A nanobody against a Bartonella DUF2293 protein

The target was a DUF2293 domain-containing protein from an unclassified Bartonella, possibly a single domain of it.

Target sequence: MTTKRNETHSKILTKLFPAIPFIDAEAIKEAVTAKHLRKFPPSIAIWLAAIAYIRHSYTDYDQLRDDGYDRDSALHFVRDSINETLTIWRSSRYLEDDEEQQLI

Starting nanobody (VHH) sequence: QVKLQESGGGLVQPGESLTLSCAVSVRVSIFLAIGWYRQAPGKQREMVASIISYGILYYLDSVKGRFTVSRDNTKNTVKLQMNSLKPEDTAIYYCNAYEVRDGDSYDYWGQGTQVTVSS

Predicted starting complex, target first:
């Protein structure tokens, strides 16, 4: 079961991010095994892990939080930066403002 | 302390609609996920519809197109519109909020509201 889930994660990640660098892909594959992500379907778990990874690694999010911005404000300020990384990875999905977004 | 209170359950005929509501004691935007689970007798609790961070909506395959989850951040409420109800939808429906802090996860559950669709 764990090996099949890992294979599923790898397939979803490659399909979702065709141009992701190897180092980033390996980090996300490790991050997606976190206990708190196990309640979600694999595709959602990969997306959540990827966005958290990008937020931490490729944006000013952590510095904004250290400067006193709350999570919602910090995320608002870095959304375009997250989408920039997703564009570089040739992602099929992007962050949007609508709360009623369709599940990919 | 996070508190969740469901309302809107009841007994209905097949094809009818119900709206479930969940009143939340805190801002709903703080949660990684908030939405609805259900549990039928003898079955495991299953995720039915959830609003997940970054604008993701989840729906169980068997309810797609019939159920709609939504939230009102100003009223701290989450709603589940259930249309075209089937006997298979009979269950206790639970509001759930899922929070993650520093790698630790916290589930908050309401008491549940019964939905019964007569066969």
């Amino acid at each position: 079961m764990t090996t099949k889930r890992n294979e599923t994660h790898s397939k979803i990640l490659t399909k979702l991010f065709p141009a992701i660098p190897f180092i980033d892909a390996e980090a996300i594959k490790e991050a997606v095994t976190a206990k708190h992500l196990r309640k979600f379907p694999p595709s959602i778990a990969i997306w959540l892990a990827a966005i958290a990874y990008i937020r931490h690694s490729y944006t000013d999010y952590d510095q904004l939080r250290d400067d006193g911005y709350d999570r919602d404000s910090a995320l608002h300020f870095v959304r375009d930066s997250i989408n920039e990384t997703l564009t570089i990875w040739r992602s099929s999905r992007y962050l949007e403002d609508d709360e009623e977004q369709q599940l990919i | 302390q996070v508190k969740l209170q469901e309302s809107g359950g009841g007994l209905v005929q097949p094809g009818e609609s119900l709206t479930l509501s969940c009143a939340v004691s805190v801002r709903v935007s703080i949660f990684l996920a908030i939405g609805w689970y259900r549990q039928a007798p003898g079955k495991q609790r299953e995720m039915v519809a959830s609003i997940i961070s970054y604008g993701i909506l989840y729906y169980l395959d068997s309810v797609k197109g019939r159920f709609t989850v939504s939230r009102d951040n100003t009223k701290n409420t989450v709603k589940l519109q259930m249309n075209s109800l089937k006997p298979e939808d009979t269950a206790i429906y639970y509001c759930n909020a899922y929070e993650v802090r520093d790698g630790d996860s916290y589930d908050y559950w309401g008491q549940g509201t019964q939905v019964t669709v007569s066969s």

The site on the target was largely helical. It included the nonpolar residues I44, W47, L48, I51 and L75, the polar H36 and R55, and a loop carrying K39, F40 and P41. Numbering is sequential along each chain and follows no antibody scheme. All structures and binding effects here were computed and would need confirming by experiment. Each variant was made by mutating the best design so far, initially the starting nanobody, and was compared with it.

1. Predicted affinity for the N96->Q/Y98->K variant fell sharply. In the binder's CDR3, N96 had hydrogen-bonded to target K39, while Y98 had packed against target H36, K39 and F40 and hydrogen-bonded to the H36 backbone. The variant could not be placed reliably. Losing the ring and putting a positive charge near target K39 were plausible causes, though neither mutation was tested alone.

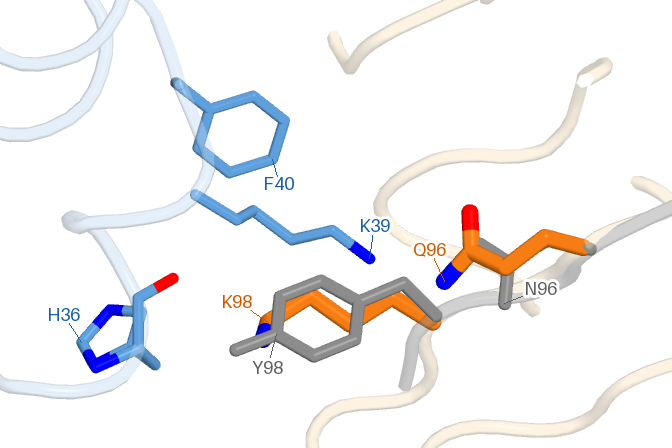
N96->Q/Y98->K laid onto the earlier pose by target H36, K39 and F40, with old side chains gray, new ones orange and target residues blue. Throughout, dashed lines are the polar contacts of just the one model drawn; the text goes by what most predictions agree on, which may be fewer bonds.

2. The Y54->V/D107->E form was predicted to grip the target far less tightly. Y54 in CDR2 had lain against target L48, I51, L75 and L95 and hydrogen-bonded to R55, and D107 in CDR3 had formed a salt bridge with target K39. No dependable pose emerged. Valine lacks tyrosine's reach and hydroxyl, but the longer acid may also have contributed.

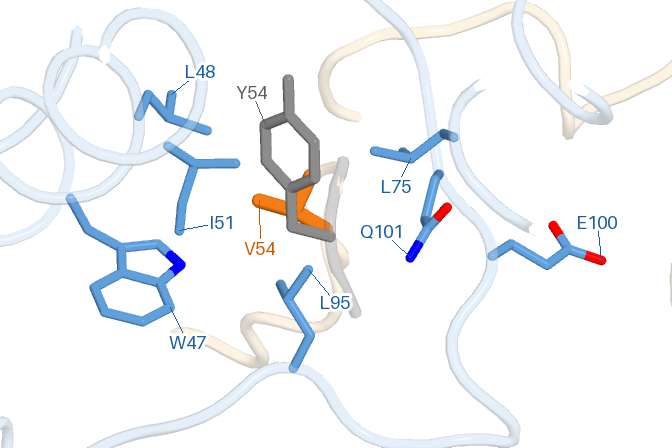
Y54->V with target W47, L48, I51, L75 and L95.

3. Modelled binding after S29->R/Y98->W was weaker. Position 29 in CDR1, previously without a steady contact, gained a salt bridge to target D72. W98 still covered target H36, K39 and F40 but lost the hydrogen bond to the H36 backbone. That loss may have outweighed the new ion pair.

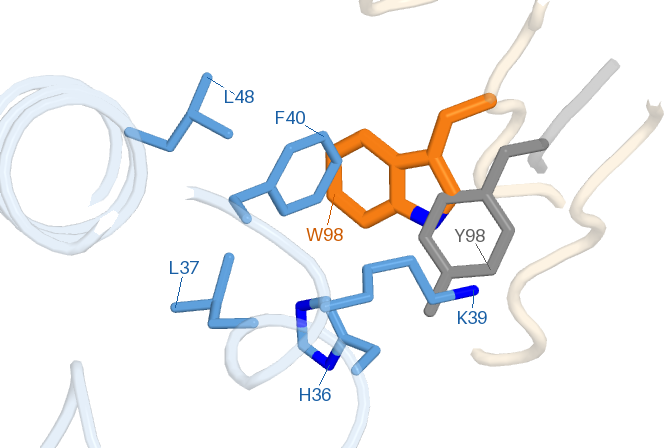
Y98->W with target H36, L37, K39, F40 and L48.

4. The Y58->G variant looked, by prediction, like a much worse binder than the best design so far. This CDR2 tyrosine had rested on target P41 and I44, and without it the binding mode became uncertain. Aromatic rings stack well on proline, and glycine probably removed that support while loosening the backbone.

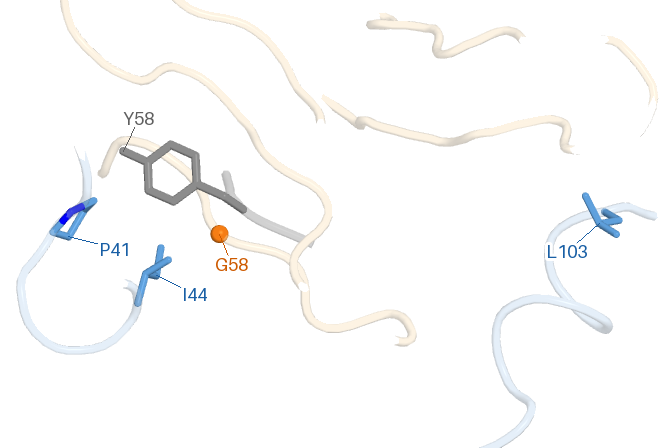
Y58->G with target P41, I44 and L103.

5. With S53->A/S105->T, engagement of the target was expected to be enhanced. Position 53 in CDR2 only grazed target L48, before and after. In CDR3, T105 packed against target H36, which serine had merely brushed. The added methyl group may have helped, but the pose also shifted and the two mutations were not separated. Both were carried forward.

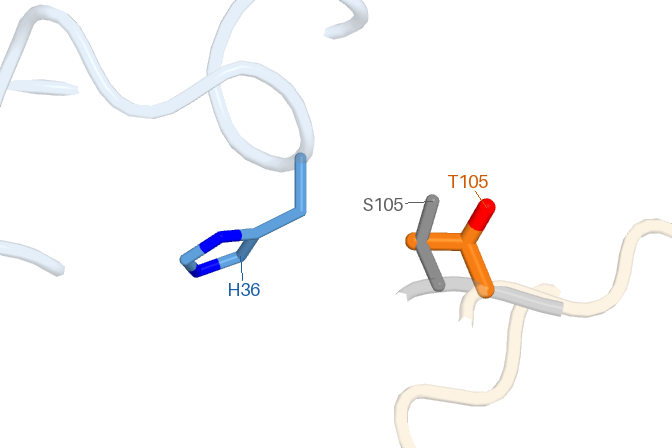
S105->T with target H36.

6. Predicted affinity for the D107->E variant went down. Both acids formed a salt bridge with target K39, so the contacts did not explain the loss, although the longer side chain may have fitted less comfortably. The decline was milder than in variant 2, suggesting that Y54->V had added to the damage there.

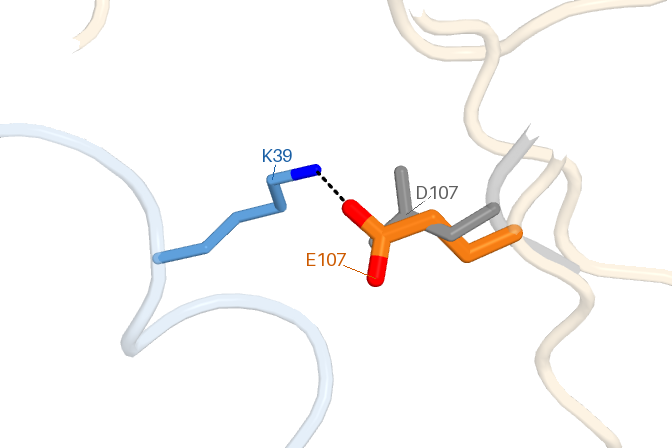
D107->E with target K39.

7. The I52->F/A53->I form was computed to hold the target less tightly. In CDR2, F52 kept isoleucine's contacts with target F40, I44 and L48, while I53 only skimmed target L48 and R71. Binder S29 and I30 even gained backbone hydrogen bonds to target R71. These contacts gave no clear reason for the decline.

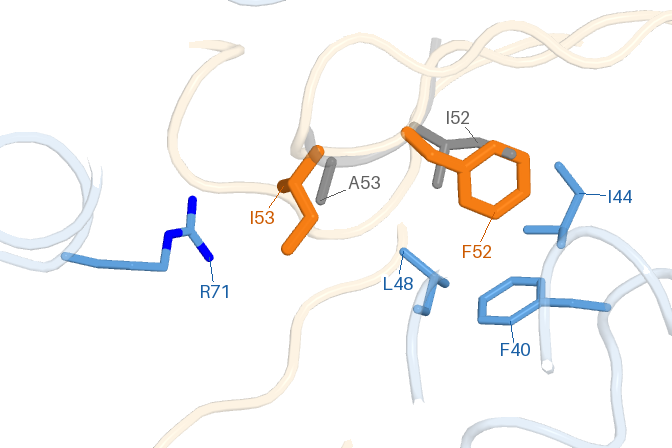
I52->F/A53->I with target F40, I44, L48 and R71.

8. Predicted binding after V28->L/L32->Y was stronger. Both positions lay in CDR1, but residue 28 made no steady contact in either form. L32 had by then packed only on target F40, whereas Y32 spanned H36, F40 and L48. Binder M47 gained contact with target F40, and binder I52 left target I44. The broader ring was the likelier source of the gain, and both mutations were kept.

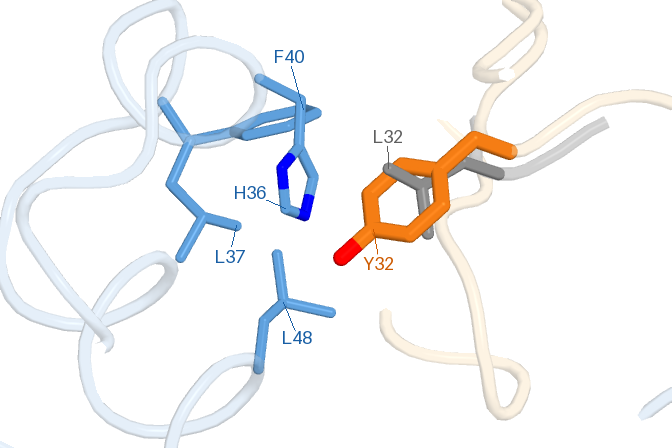
L32->Y with target H36, L37, F40 and L48.

9. The Y32->V variant was modelled as a far poorer binder than the best design so far. Valine reached only target F40, giving up H36 and L48. The pose shifted, parting binder M47 from target F40 and binder I56 from target L48. This single mutation suggested that position 32 needed enough reach to bridge the patch.

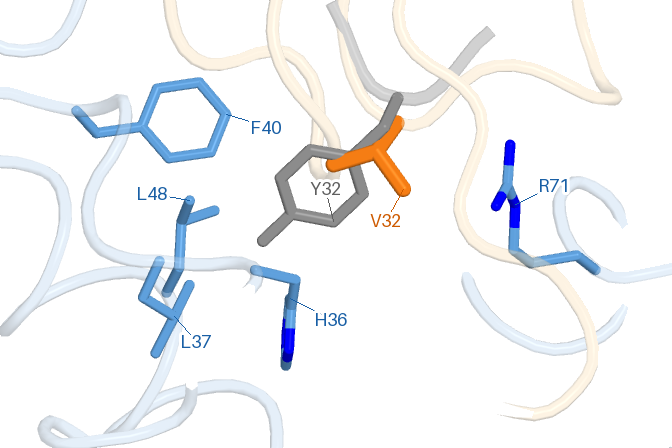
Y32->V with target H36, L37, F40, L48 and R71.

10. With Y32->L/I52->P, engagement was expected to be severely impaired. Both original residues had packed on target F40 and L48, and Y32 also on H36. The nanobody adopted a different pose, in which both replacements lay against target I44. Leucine had been tolerated at position 32 earlier, so a backbone distorted by proline may have compounded the loss of the ring.

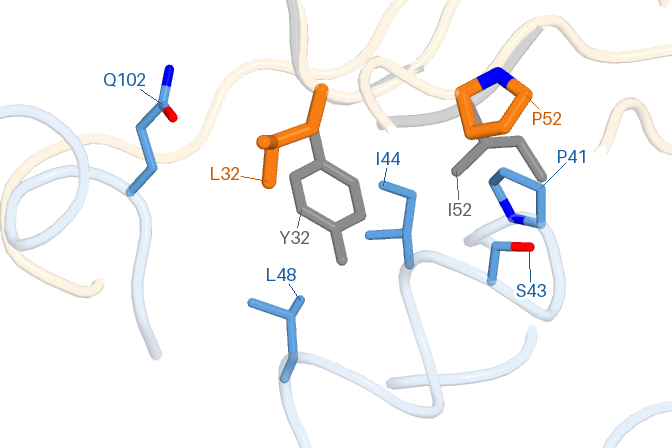
Y32->L/I52->P, the old binder laid onto the new pose, with target P41, S43, I44, L48 and Q102.

11. Predicted affinity for the I52->L/Y98->Q variant dropped steeply. L52 kept target F40 but lost L48. Q98 made only glancing contact with target H36, K39 and F40 and lacked the backbone hydrogen bond. Binder Y32 gained target L37, apparently too little to offset the thinner packing at both mutated positions.

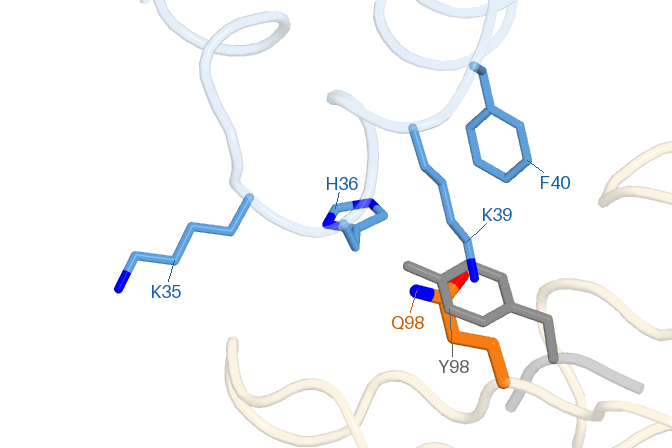
Y98->Q with target K35, H36, K39 and F40.

12. The Y32->R form was predicted to grip the target much more loosely. Arginine abandoned the packing on target H36, F40 and L48 and lay near target R71, where like charges probably repelled. Binder I52 regained target I44, but binder M47 lost target F40 and binder Y98 stopped packing on target H36. Length alone evidently could not replace the ring.

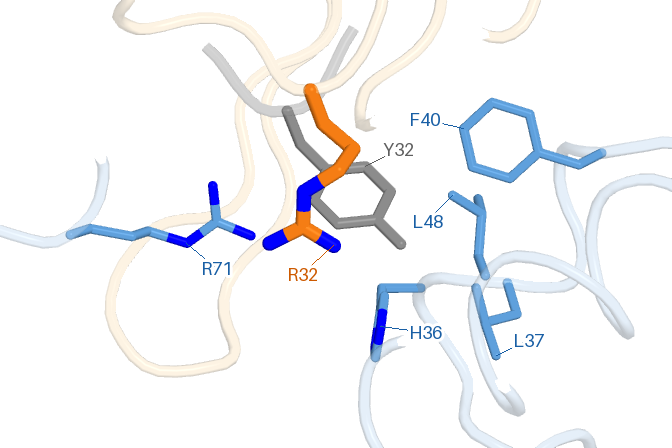
Y32->R with target H36, L37, F40, L48 and R71.

13. Computed binding after N96->S/Y98->K was far weaker. Binder N96 by then scarcely reached target K39, whereas Y98 retained its packing and its bond to the target H36 backbone. As in variant 1, no trustworthy pose was found. The lysine common to both was the likelier cause.

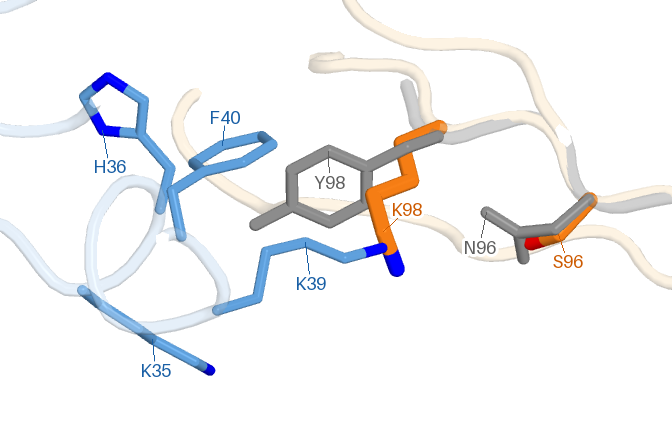
N96->S/Y98->K laid onto the earlier pose by target K35, H36, K39 and F40.

14. The I56->T variant looked, in the model, like a better binder than the best design so far. In CDR2, isoleucine had packed on target W47 and L48. Threonine packed on I44 and W47 and added a hydrogen bond to W47, while binder Y32 gained target L37. A small branched residue with a hydroxyl seemed to suit tryptophan, which offers both a nonpolar face and a polar NH. The mutation was carried forward.

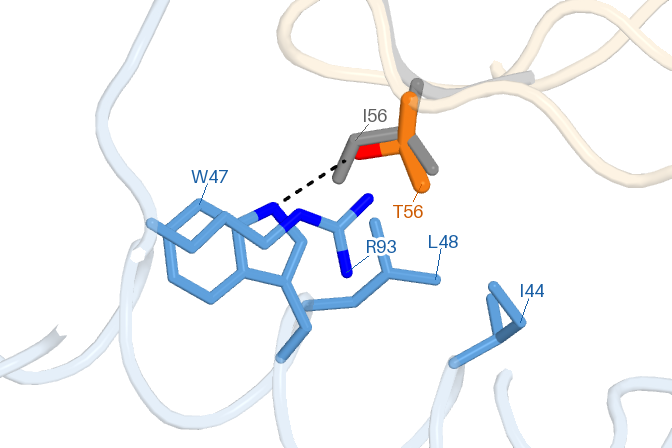
I56->T with target I44, W47, L48 and R93.

15. With Y32->W/Y98->D, engagement was expected to suffer greatly. W32 kept target H36, L37 and L48 but traded F40 for I104. D98 exchanged tyrosine's packing and backbone bond for a salt bridge to target K39, and binder D107 lost its own, suggesting that the acids competed. Binder Y58 gained target I44, but binder A33 left target F40 and binder T56 lost its hydrogen bond.

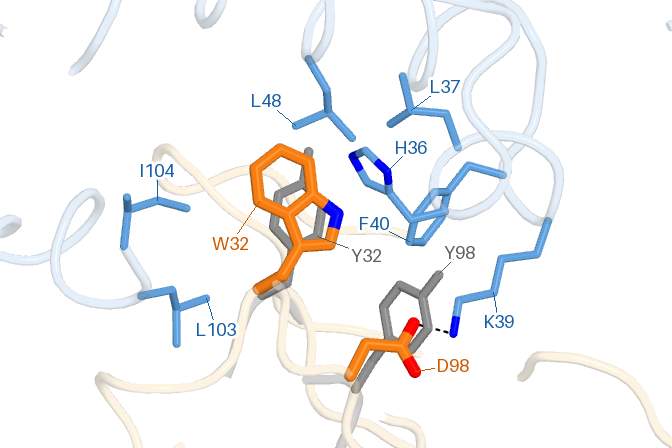
Y32->W/Y98->D with target H36, L37, K39, F40, L48 and I104.

16. Predicted affinity for the T56->L/R101->E variant declined. L56 packed on target I44, W47 and L48 but could not hydrogen-bond to W47. Position 101 in CDR3 had no steady contact with either charge. The pose shifted, with binder Y58 gaining target I44 and binder Y32 losing target L37. The result fitted a preference for the hydroxyl at 56, though the charge reversal might also have mattered.

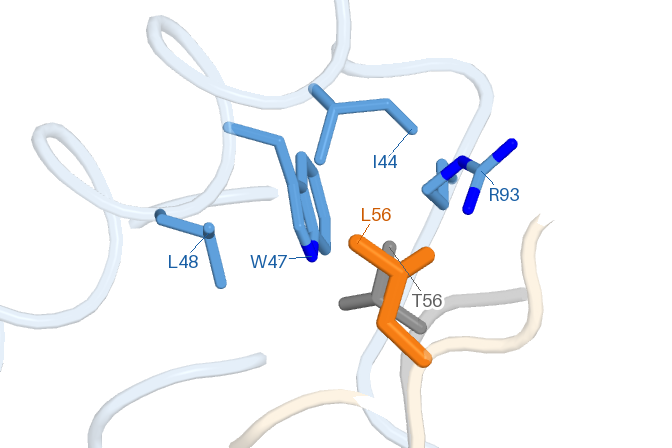
T56->L with target I44, W47, L48 and R93.

17. The Y32->E/Y54->F form was computed to hold the target far less tightly. E32 gave up tyrosine's packing for a salt bridge to target R71. F54 lost target L48 and the hydrogen bond to R55, lying instead on I51, L75, R79 and L95. In the shifted pose, binder R27 and S29 reached target D72 and binder M47 met target P41, but binder A33 and I52 left target F40 and binder Y37 lost target K39. The new polar contacts apparently could not make up for those lost.

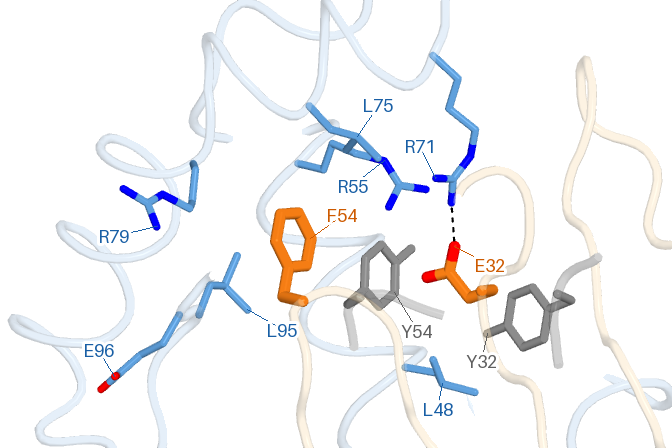
Y32->E/Y54->F with target L48, R55, R71, L75, R79 and L95.

18. Predicted binding after D107->G was much weaker. The salt bridge to target K39 vanished, along with the hydrogen bond to that lysine from framework Y37. Although binder Y58 gained target I44, binder A33 and Y98 stopped packing on target F40 and H36, respectively. The aspartate therefore seemed to steady the contacts around it.

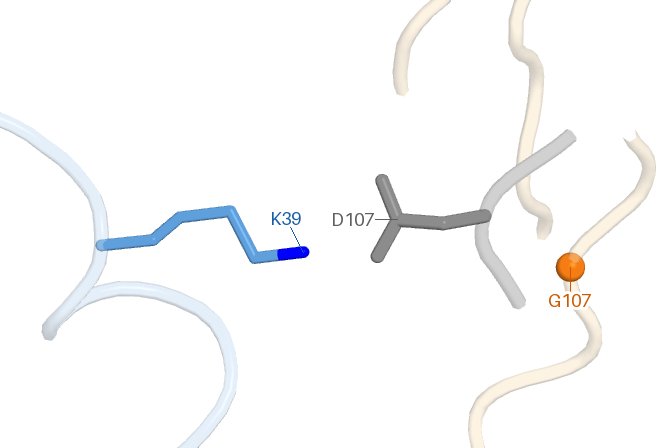
D107->G with target K39.

The best design overall was variant 14, which carried V28->L/L32->Y/S53->A/I56->T/S105->T. It was predicted to bind far better than the starting nanobody, with a confidently modelled interface.

Final sequence: QVKLQESGGGLVQPGESLTLSCAVSVRLSIFYAIGWYRQAPGKQREMVASIIAYGTLYYLDSVKGRFTVSRDNTKNTVKLQMNSLKPEDTAIYYCNAYEVRDGDTYDYWGQGTQVTVSS

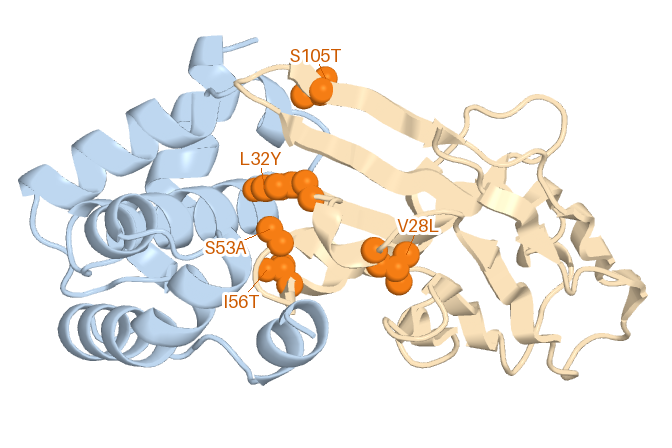
The final complex, with the target pale blue, the binder pale orange and side chains that differ from the start as orange spheres.

The predictions favored a binder that enclosed target F40 and its neighbors with aromatic and nonpolar groups. Tyrosine was preferred at binder position 32, spanning target H36, L37, F40 and L48, and at 98, where it also bonded to the H36 backbone. Binder A33, M47 and I52 completed the packing on F40, while V100 and T105 lay against H36. Further tyrosines were favored at 58, on target P41, and at 54, on target L48, I51 and L75 with a hydrogen bond to R55. The preferred polar partners were threonine at 56 for target W47, and aspartate at 107, alongside Y37, for target K39.

The predictions argued against shrinking these tyrosines, placing charges at 32 or 98, and lengthening or removing the acid at 107. Variants with tryptophan at 32 or 98, or with I52 replaced, also fared worse, though always with a second mutation. New salt bridges to target R71 or D72 never rescued a variant that had lost established contacts.